The surface covered by the binder is largely helical, with hydrophobic and aromatic side chains bordered by arginines, histidines and stretches of loop. It belongs to a PaaX family transcriptional regulator C-terminal domain-containing protein from Micrococcaceae, and the sequence used may represent just one domain. The binder is a 93-residue minibinder with three helices. All structures and outcomes here are computed rather than measured, with each effect inferred by comparing predicted interfaces.

Target sequence: MRPKVAQWWDLTALDEQFGDFLSLYGGAVQQWSALVGENPGDALAASTPELRREAFRYYIPMLTLWRRFPYRDPSLPLEYLPEGWKGPAARNAFLSTHRLIAPLAAAHAHELIHSGARLAAP

Starting binder sequence: MLSEREREREREREREREREERELYKATIKFYEKIIEEAVKSGISREEFKRIIKIIRYYTFEEGEKLGIDLSGEVEDLEEFMEEVLQELEKKR

This is the structural model for those sequences.
Amino acid sequence: MRPKVAQWWDLTALDEQFGDFLSLYGGAVQQWSALVGENPGDALAASTPELRREAFRYYIPMLTLWRRFPYRDPSLPLEYLPEGWKGPAARNAFLSTHRLIAPLAAAHAHELIHSGARLAAP
Amino acid sequence: MLSEREREREREREREREREERELYKATIKFYEKIIEEAVKSGISREEFKRIIKIIRYYTFEEGEKLGIDLSGEVEDLEEFMEEVLQELEKKR
């Protein structure tokens, strides 16, 4: 999805979308850290193939949804943003979850590729 | 009304926001670029590469359905991007 050029009335719609993201993923890093701890390197080192697959299944849709948002936030003074602007919170939720589980998801992607290479070889 | 201290804090917040925006951009692009690069290096067939794309598509649509959101446009954009990158890499062989 291409980012839209923000206009004044579009900011309310954008903030609603940030709210939707937060309703789905605002607790994601807490859920994952309860499962794998807070250190991504330790989480990866201790992970099973099933955990890496589940991280991949979780991460891909989250990443896909996040791509809806414009690359840059509107560069307006805070007083011109809708009351209770959710952009920073949504960004923090995505980044914190990404930092924790993207290595797990990437490891599963590597395993998919490696399995395909074995199938392609005689 | 802004003091010099308040202006410096605003500039620092702006620099922090720019760093975060760059990290977000890298996260969304580098994950898929890495998959494509590893697929090409591994010698995976075009058919197997399309299977990996189908898995990504399946997880995206399955989760979108559970969440009540339509991600089909975003998935089509991703599929087109990955296919374009694959074609460019095949030309350079």
């Amino acid at each position: 999805m291409r980012p839209k050029v923000a206009q004044w009335w579009d900011l309310t719609a954008l903030d609603e979308q940030f709210g939707d993201f937060l309703s789905l993923y605002g607790g994601a890093v807490q859920q994952w850290s309860a499962l794998v701890g807070e250190n991504p390197g330790d989480a990866l080192a201790a992970s099973t193939p099933e955990l890496r697959r589940e991280a991949f299944r979780y991460y891909i849709p989250m990443l896909t949804l996040w791509r809806r948002f414009p690359y840059r936030d509107p560069s307006l003074p805070l007083e011109y943003l809708p009351e209770g602007w959710k952009g920073p919170a949504a960004r923090n939720a995505f980044l914190s979850t990404h930092r924790l589980i993207a290595p797990l998801a990437a490891a599963h992607a590597h395993e998919l590729i490696h399995s395909g290479a074995r199938l392609a070889a005689p | 009304m802004l003091s010099e201290r308040e202006r410096e804090r605003e500039r620092e917040r702006e620099r922090e926001r720019e760093r975060e925006e760059r990290e977000l951009y890298k996260a969304t692009i580098k994950f898929y670029e890495k998959i494509i690069e590893e697929a090409v290096k591994s010698g995976i067939s075009r058919e197997e590469f399309k299977r990996i794309i189908k898995i990504i598509r399946y997880y995206t649509f399955e989760e979108g359905e559970k969440l009540g959101i339509d991600l089909s446009g975003e998935v089509e954009d991703l599929e087109e991007f990955m296919e374009e990158v694959l074609q460019e890499l095949e030309k350079k062989r």

Each mutant carries one edit to the binder and is compared with the parent, the best design up to that point.

## Mutant 1: position 59

The edit p.Tyr59Phe removes the hydroxyl from a second-helix tyrosine that rests against target Phe56 and Arg57. This mutant is predicted to bind far more weakly and is discarded. It cannot be placed reliably on the target, so its contacts are unknown. The hydroxyl may suit the polar surroundings of the arginine, although no hydrogen bond in the parent accounts for so large an effect.

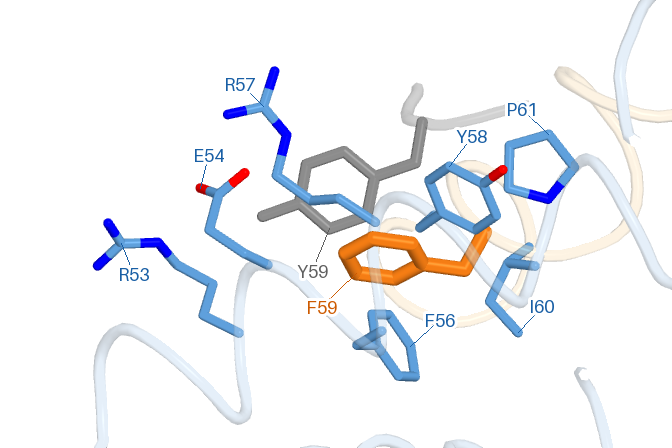
The p.Tyr59Phe mutant laid onto the parent's pose near target Phe56 and Arg57, with the old side chain gray, the new one orange and target residues blue. In every panel, a dashed line is a polar contact in that particular model; the text follows the consensus of the predictions, so the two can differ.

## Mutant 2: position 27

In the first helix, p.Ala27Ile enlarges a small side chain facing target Phe94 and His98. The modelled interaction gets stronger, and this mutant becomes the parent. Isoleucine meets the same residues, and its branched hydrocarbon probably covers their rings more fully than a methyl group can. The gain comes despite a lost salt bridge between binder Glu21 and target Arg72.

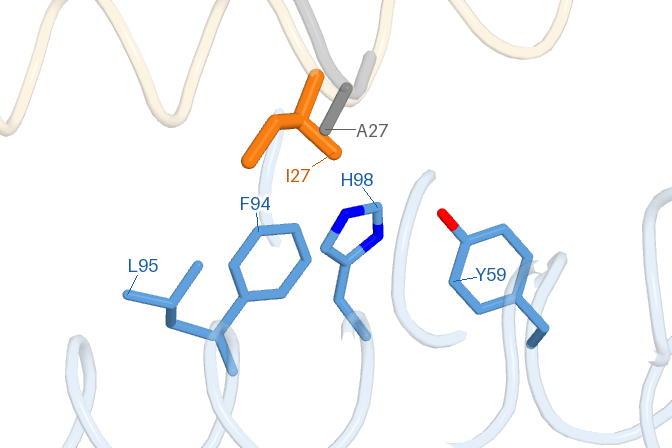
The p.Ala27Ile edit beside target Phe94 and His98.

## Mutant 3: position 18

With p.Glu18Asp, a first-helix glutamate that grazes target Ser75 is shortened but keeps its charge. Predicted binding is essentially unchanged, and the parent stays. The aspartate brushes target Arg72 instead, while binder Glu48 loses contact with target Gly116. Trading one marginal contact for another appears to matter little.

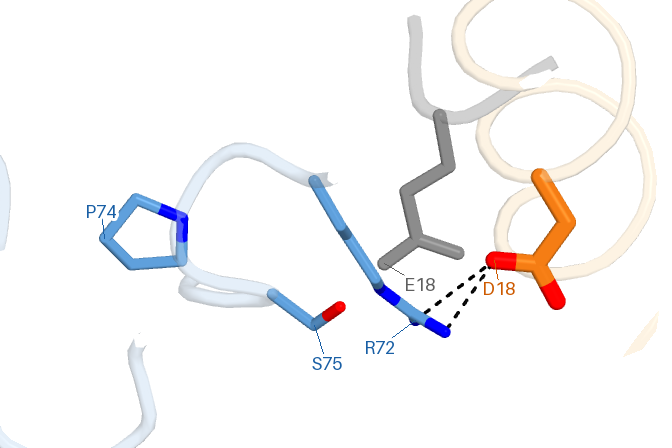
The p.Glu18Asp edit near target Arg72, Pro74 and Ser75.

## Mutant 4: position 10

The edit p.Glu10Lys reverses a charge early in the first helix, where the glutamate has no lasting contact with the target. The modelled interaction holds steady, so the edit is dropped. Lysine finds no partner either, suggesting that the site is too remote for its charge to count.

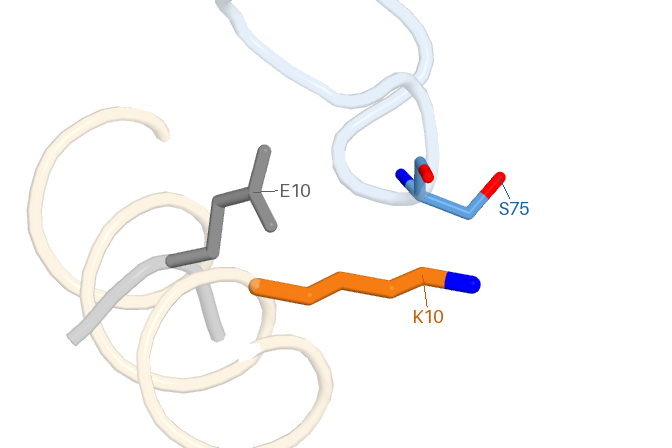
The p.Glu10Lys edit with target Ser75, the parent being laid onto the mutant's pose.

## Mutant 5: position 48

Binder Glu48, in the second helix, lies against target Gly116, and p.Glu48Asn makes it shorter and neutral. The mutant is predicted to bind about as tightly as the parent, which is retained. Asparagine keeps no consistent hold on the target, so the contact with this loop glycine seems dispensable.

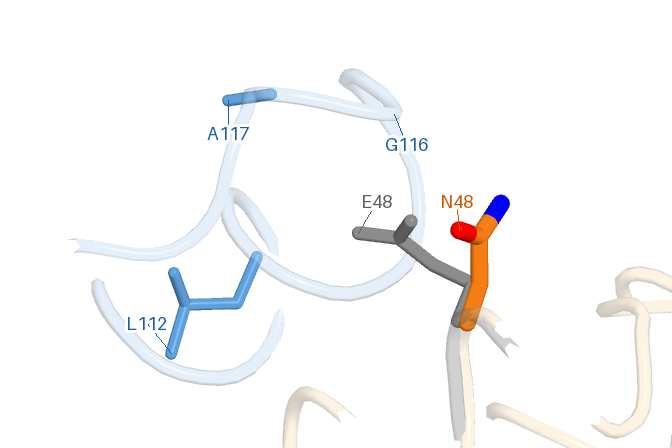
The p.Glu48Asn edit near target Leu112, Gly116 and Ala117.

## Mutant 6: position 28

The edit p.Thr28Ser takes a methyl group from a first-helix residue nestled against target Leu63, Trp66 and Arg67. The predicted stability of the complex hardly moves, and threonine is kept. Serine gives up the tryptophan but still meets the others and hydrogen-bonds to Arg67, while binder Glu48 leaves target Gly116. The new bond may offset the lost packing.

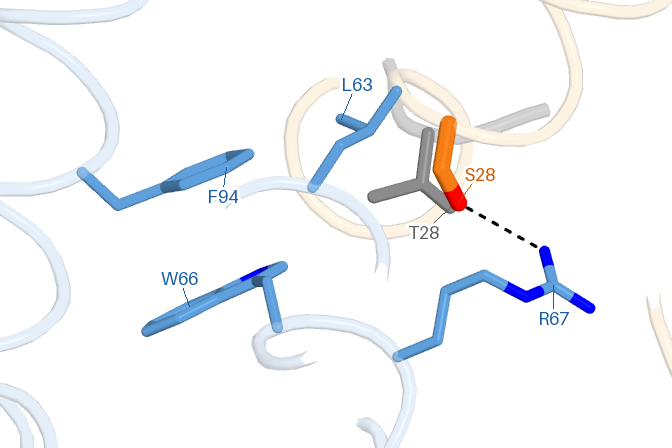
The p.Thr28Ser edit among target Leu63, Trp66 and Arg67.

## Mutant 7: position 14

Another charge reversal in the first helix, p.Glu14Arg, replaces a glutamate that only skims target Ser75. No appreciable change in binding is predicted, and the parent stands. The arginine settles on no target residue, as might be expected of a flexible side chain at the fringe of the interface.

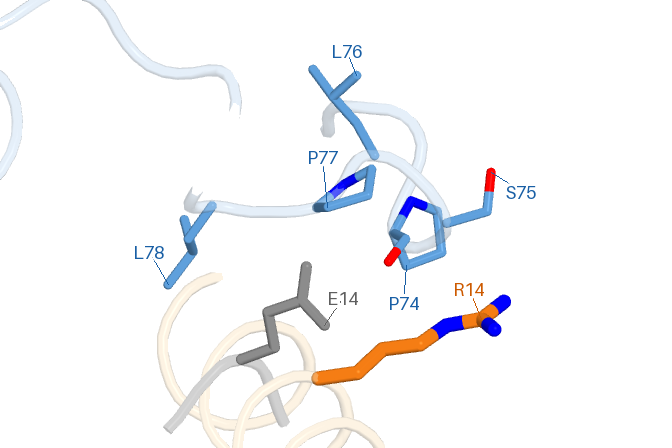
The p.Glu14Arg edit near the target loop from Pro74 to Leu78.

## Mutant 8: position 17

The edit p.Arg17Ala truncates a first-helix arginine in faint contact with target Leu76 and Leu78. The modelled interaction is about as strong as before, and the edit is set aside. Alanine lightly touches target Arg72, whose backbone gains a hydrogen bond from binder Glu21. The long side chain apparently contributes little that cannot be replaced.

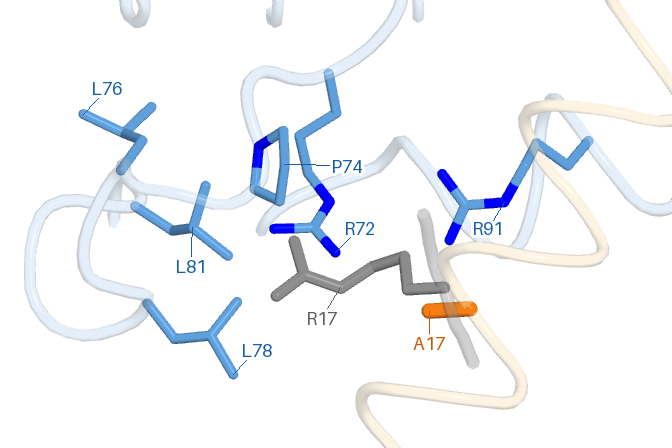
The p.Arg17Ala edit near target Arg72, Leu76 and Leu78.

## Mutant 9: position 24

Binder Leu24, in the first helix, sits among target Trp66, Arg91, Phe94 and Leu95, and p.Leu24Met substitutes an unbranched hydrophobic chain. This is predicted neither to stabilize nor to destabilize the complex, so leucine remains. Methionine reaches the same residues, although the distant contact between binder Glu48 and target Gly116 lapses. The pocket seems to accept either shape at this size.

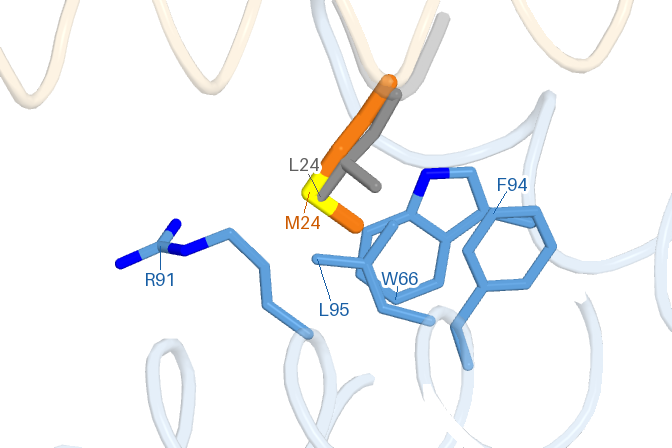
The p.Leu24Met edit among target Trp66, Arg91, Phe94 and Leu95.

## Mutant 10: position 35

Further along the first helix, p.Ile35Val trims a side chain that leans on target Ala109. Predicted binding stays level, and the parent is unchanged. Valine makes only glancing contact with target Ala109 and Ile113, and binder Glu48 again parts from target Gly116. A snug fit here is probably not essential.

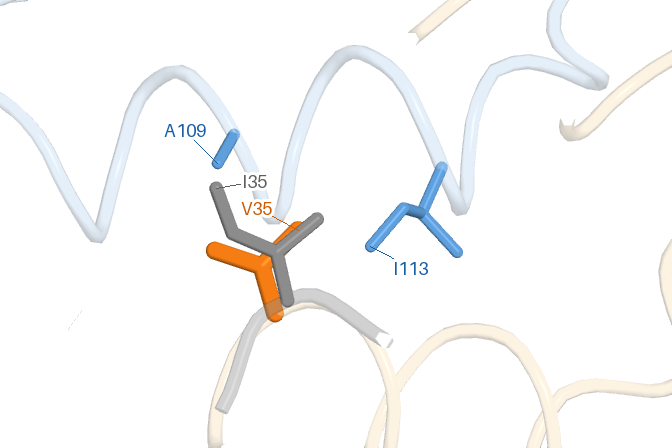
The p.Ile35Val edit opposite target Ala109 and Ile113.

## Mutant 11: position 60

The edit p.Thr60Asn puts an amide in place of a second-helix threonine that presses against target Thr64. The mutant is predicted to bind far more tightly and becomes the parent, carrying Ile27 with it. Asparagine preserves the packing and adds a hydrogen bond to Thr64, while binder Thr28 loses touch with target Leu63. The amide extends further than the threonine hydroxyl and can donate or accept hydrogen bonds, which plausibly lets it satisfy a polar group amid hydrophobic neighbours. Leaving behind a beta-branched residue may also ease the helix.

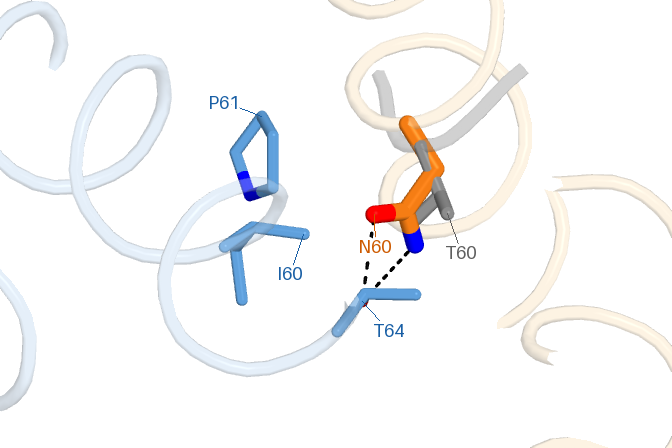
The p.Thr60Asn edit beside target Ile60, Pro61 and Thr64.

## Mutant 12: position 42

Late in the first helix, p.Ser42Glu replaces a serine hydrogen-bonded to target His114. The modelled interaction is comparable to the parent's, and serine is kept. Glutamate forgoes that bond and lies along target Ile113, while binder Tyr25 loses contact with target Tyr71. Either the changes balance or these contacts carry little weight.

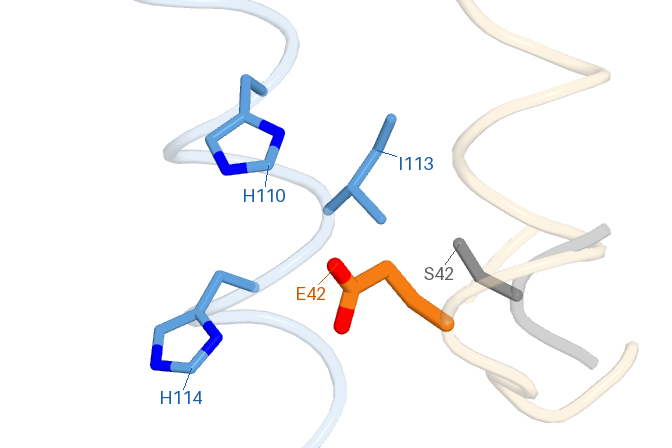
The p.Ser42Glu edit near target His110, Ile113 and His114.

## Mutant 13: position 20

The edit p.Glu20Leu makes a first-helix position hydrophobic where, in the current parent, glutamate has no persistent target partner. Binding is predicted to be much the same, and the edit is not adopted. Leucine just reaches target Arg91, and binder Glu38 gains contact with target His110. The leucine probably buries too little surface to help.

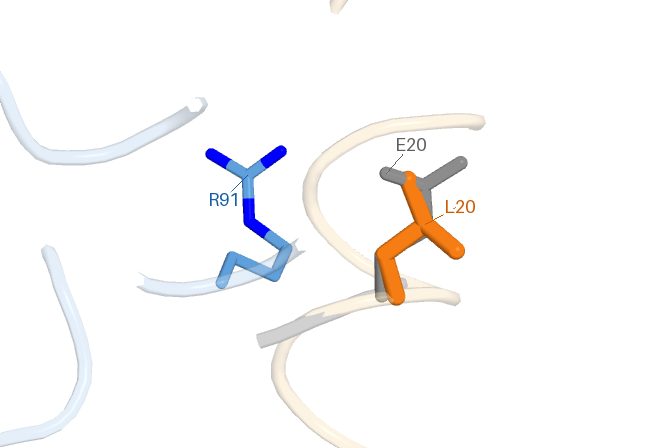
The p.Glu20Leu edit near target Arg91.

## Mutant 14: position 21

Binder Glu21, in the first helix, now forms a salt bridge with target Arg91, and p.Glu21Ile removes its charge. The predicted complex is about equally stable, so the parent continues. Isoleucine settles against target Tyr71, Arg72 and Asp73, and binder Glu38 again meets target His110. Packing against the loop may compensate for the lost ion pair.

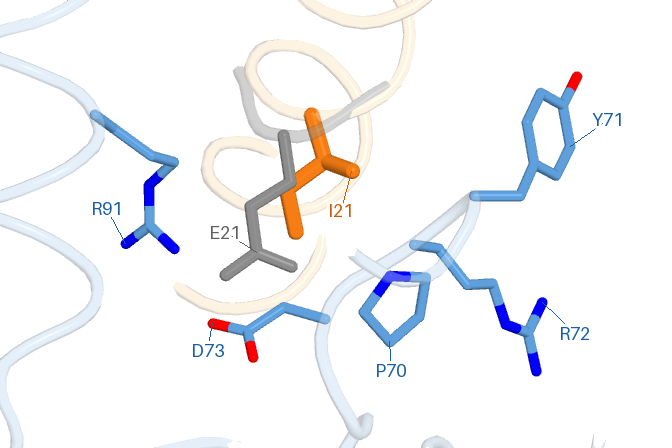
The p.Glu21Ile edit near target Tyr71, Arg72, Asp73 and Arg91.

## Mutant 15: position 17

The edit p.Arg17Ser places a small polar residue where the first-helix arginine now rests on target Leu78. The modelled interaction shows no real shift, and arginine stays. Serine grazes target Arg91, and binder Glu38 picks up target His110. Like the earlier alanine, it suggests that this position needs neither length nor positive charge.

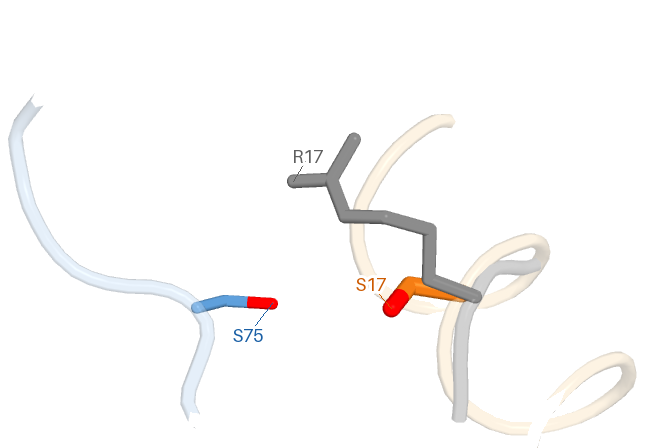
The p.Arg17Ser edit with target Ser75, the parent being laid onto the mutant's pose.

## Mutant 16: position 78

In the third helix, p.Leu78Phe puts an aromatic ring in place of a leucine that lightly contacts target Thr64. The edit is predicted to destabilize the complex and is rejected. Phenylalanine makes no sustained target contact, although binder Glu48 gains a salt bridge with target Arg118. These contacts do not explain the decline; the ring may disturb packing between the binder's own helices.

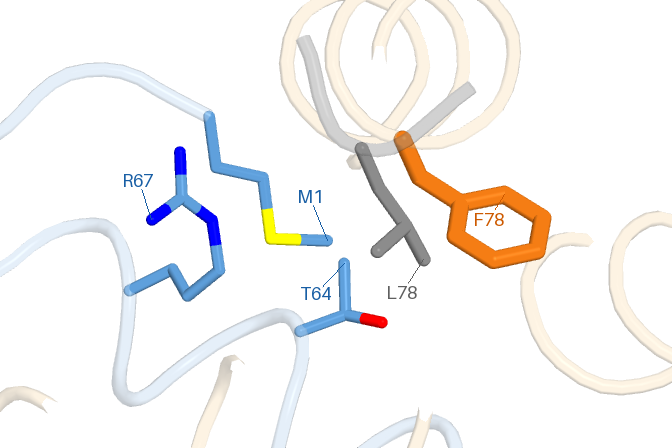
The p.Leu78Phe edit near target Thr64 and Arg67.

## Mutant 17: position 18

The edit p.Glu18Arg reverses the charge of a first-helix glutamate that now lies against target Pro74. Predicted binding is similar to that of the parent, which is kept. Arginine contacts the same proline, presumably through its hydrocarbon stem. Together with the earlier aspartate, this implies little preference for length or sign of charge.

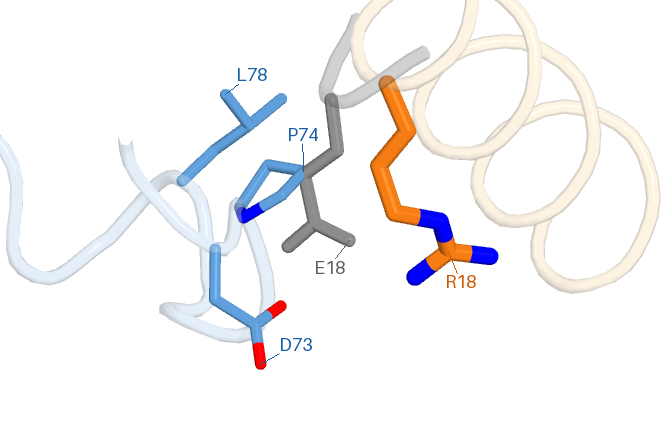
The p.Glu18Arg edit near target Asp73, Pro74 and Leu78.

## The resulting design

The best design overall is mutant 11, which combines p.Ala27Ile with p.Thr60Asn. Its interface is modelled with confidence, and it is predicted to bind far more tightly than the starting binder.

Final binder sequence: MLSEREREREREREREREREERELYKITIKFYEKIIEEAVKSGISREEFKRIIKIIRYYNFEEGEKLGIDLSGEVEDLEEFMEEVLQELEKKR

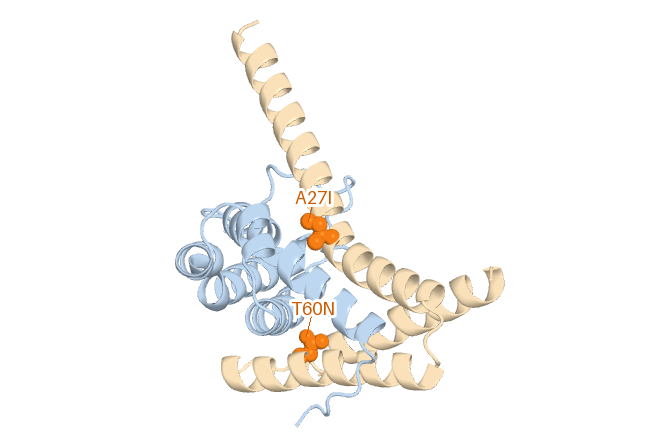
The final complex, with the target pale blue, the binder pale orange and the side chains changed by p.Ala27Ile and p.Thr60Asn as orange spheres.

## What the target asks of a binder

The predictions favor hydrophobic packing along the binder's first helix. Position 27 does better with isoleucine than alanine against target Phe94 and His98, and position 24 accepts leucine or methionine in the pocket beside target Trp66. Binder Phe31 and Tyr32 cover target Ile60 and Leu63, and binder Ile52 and Ile55 meet target Ile113 and Leu112. These appear to support the interface, but no mutant tests them.

In the second helix, the predictions favor specific polar groups: asparagine at position 60, hydrogen-bonded to target Thr64, and tyrosine at position 59, beside target Phe56 and Arg57. Salt bridges from binder Glu62 to target Arg57 and from binder Glu74 to target Arg68 appear in both the starting and final models, also untested.

Binder positions 28 and 35 tolerate slightly smaller residues, while the edits tried at 10, 14, 17, 18, 20, 21, 42 and 48 bring no predicted gain or loss. The substitutions to avoid are phenylalanine at position 78 and, above all, at position 59, where removing a single hydroxyl greatly weakens the modelled interaction.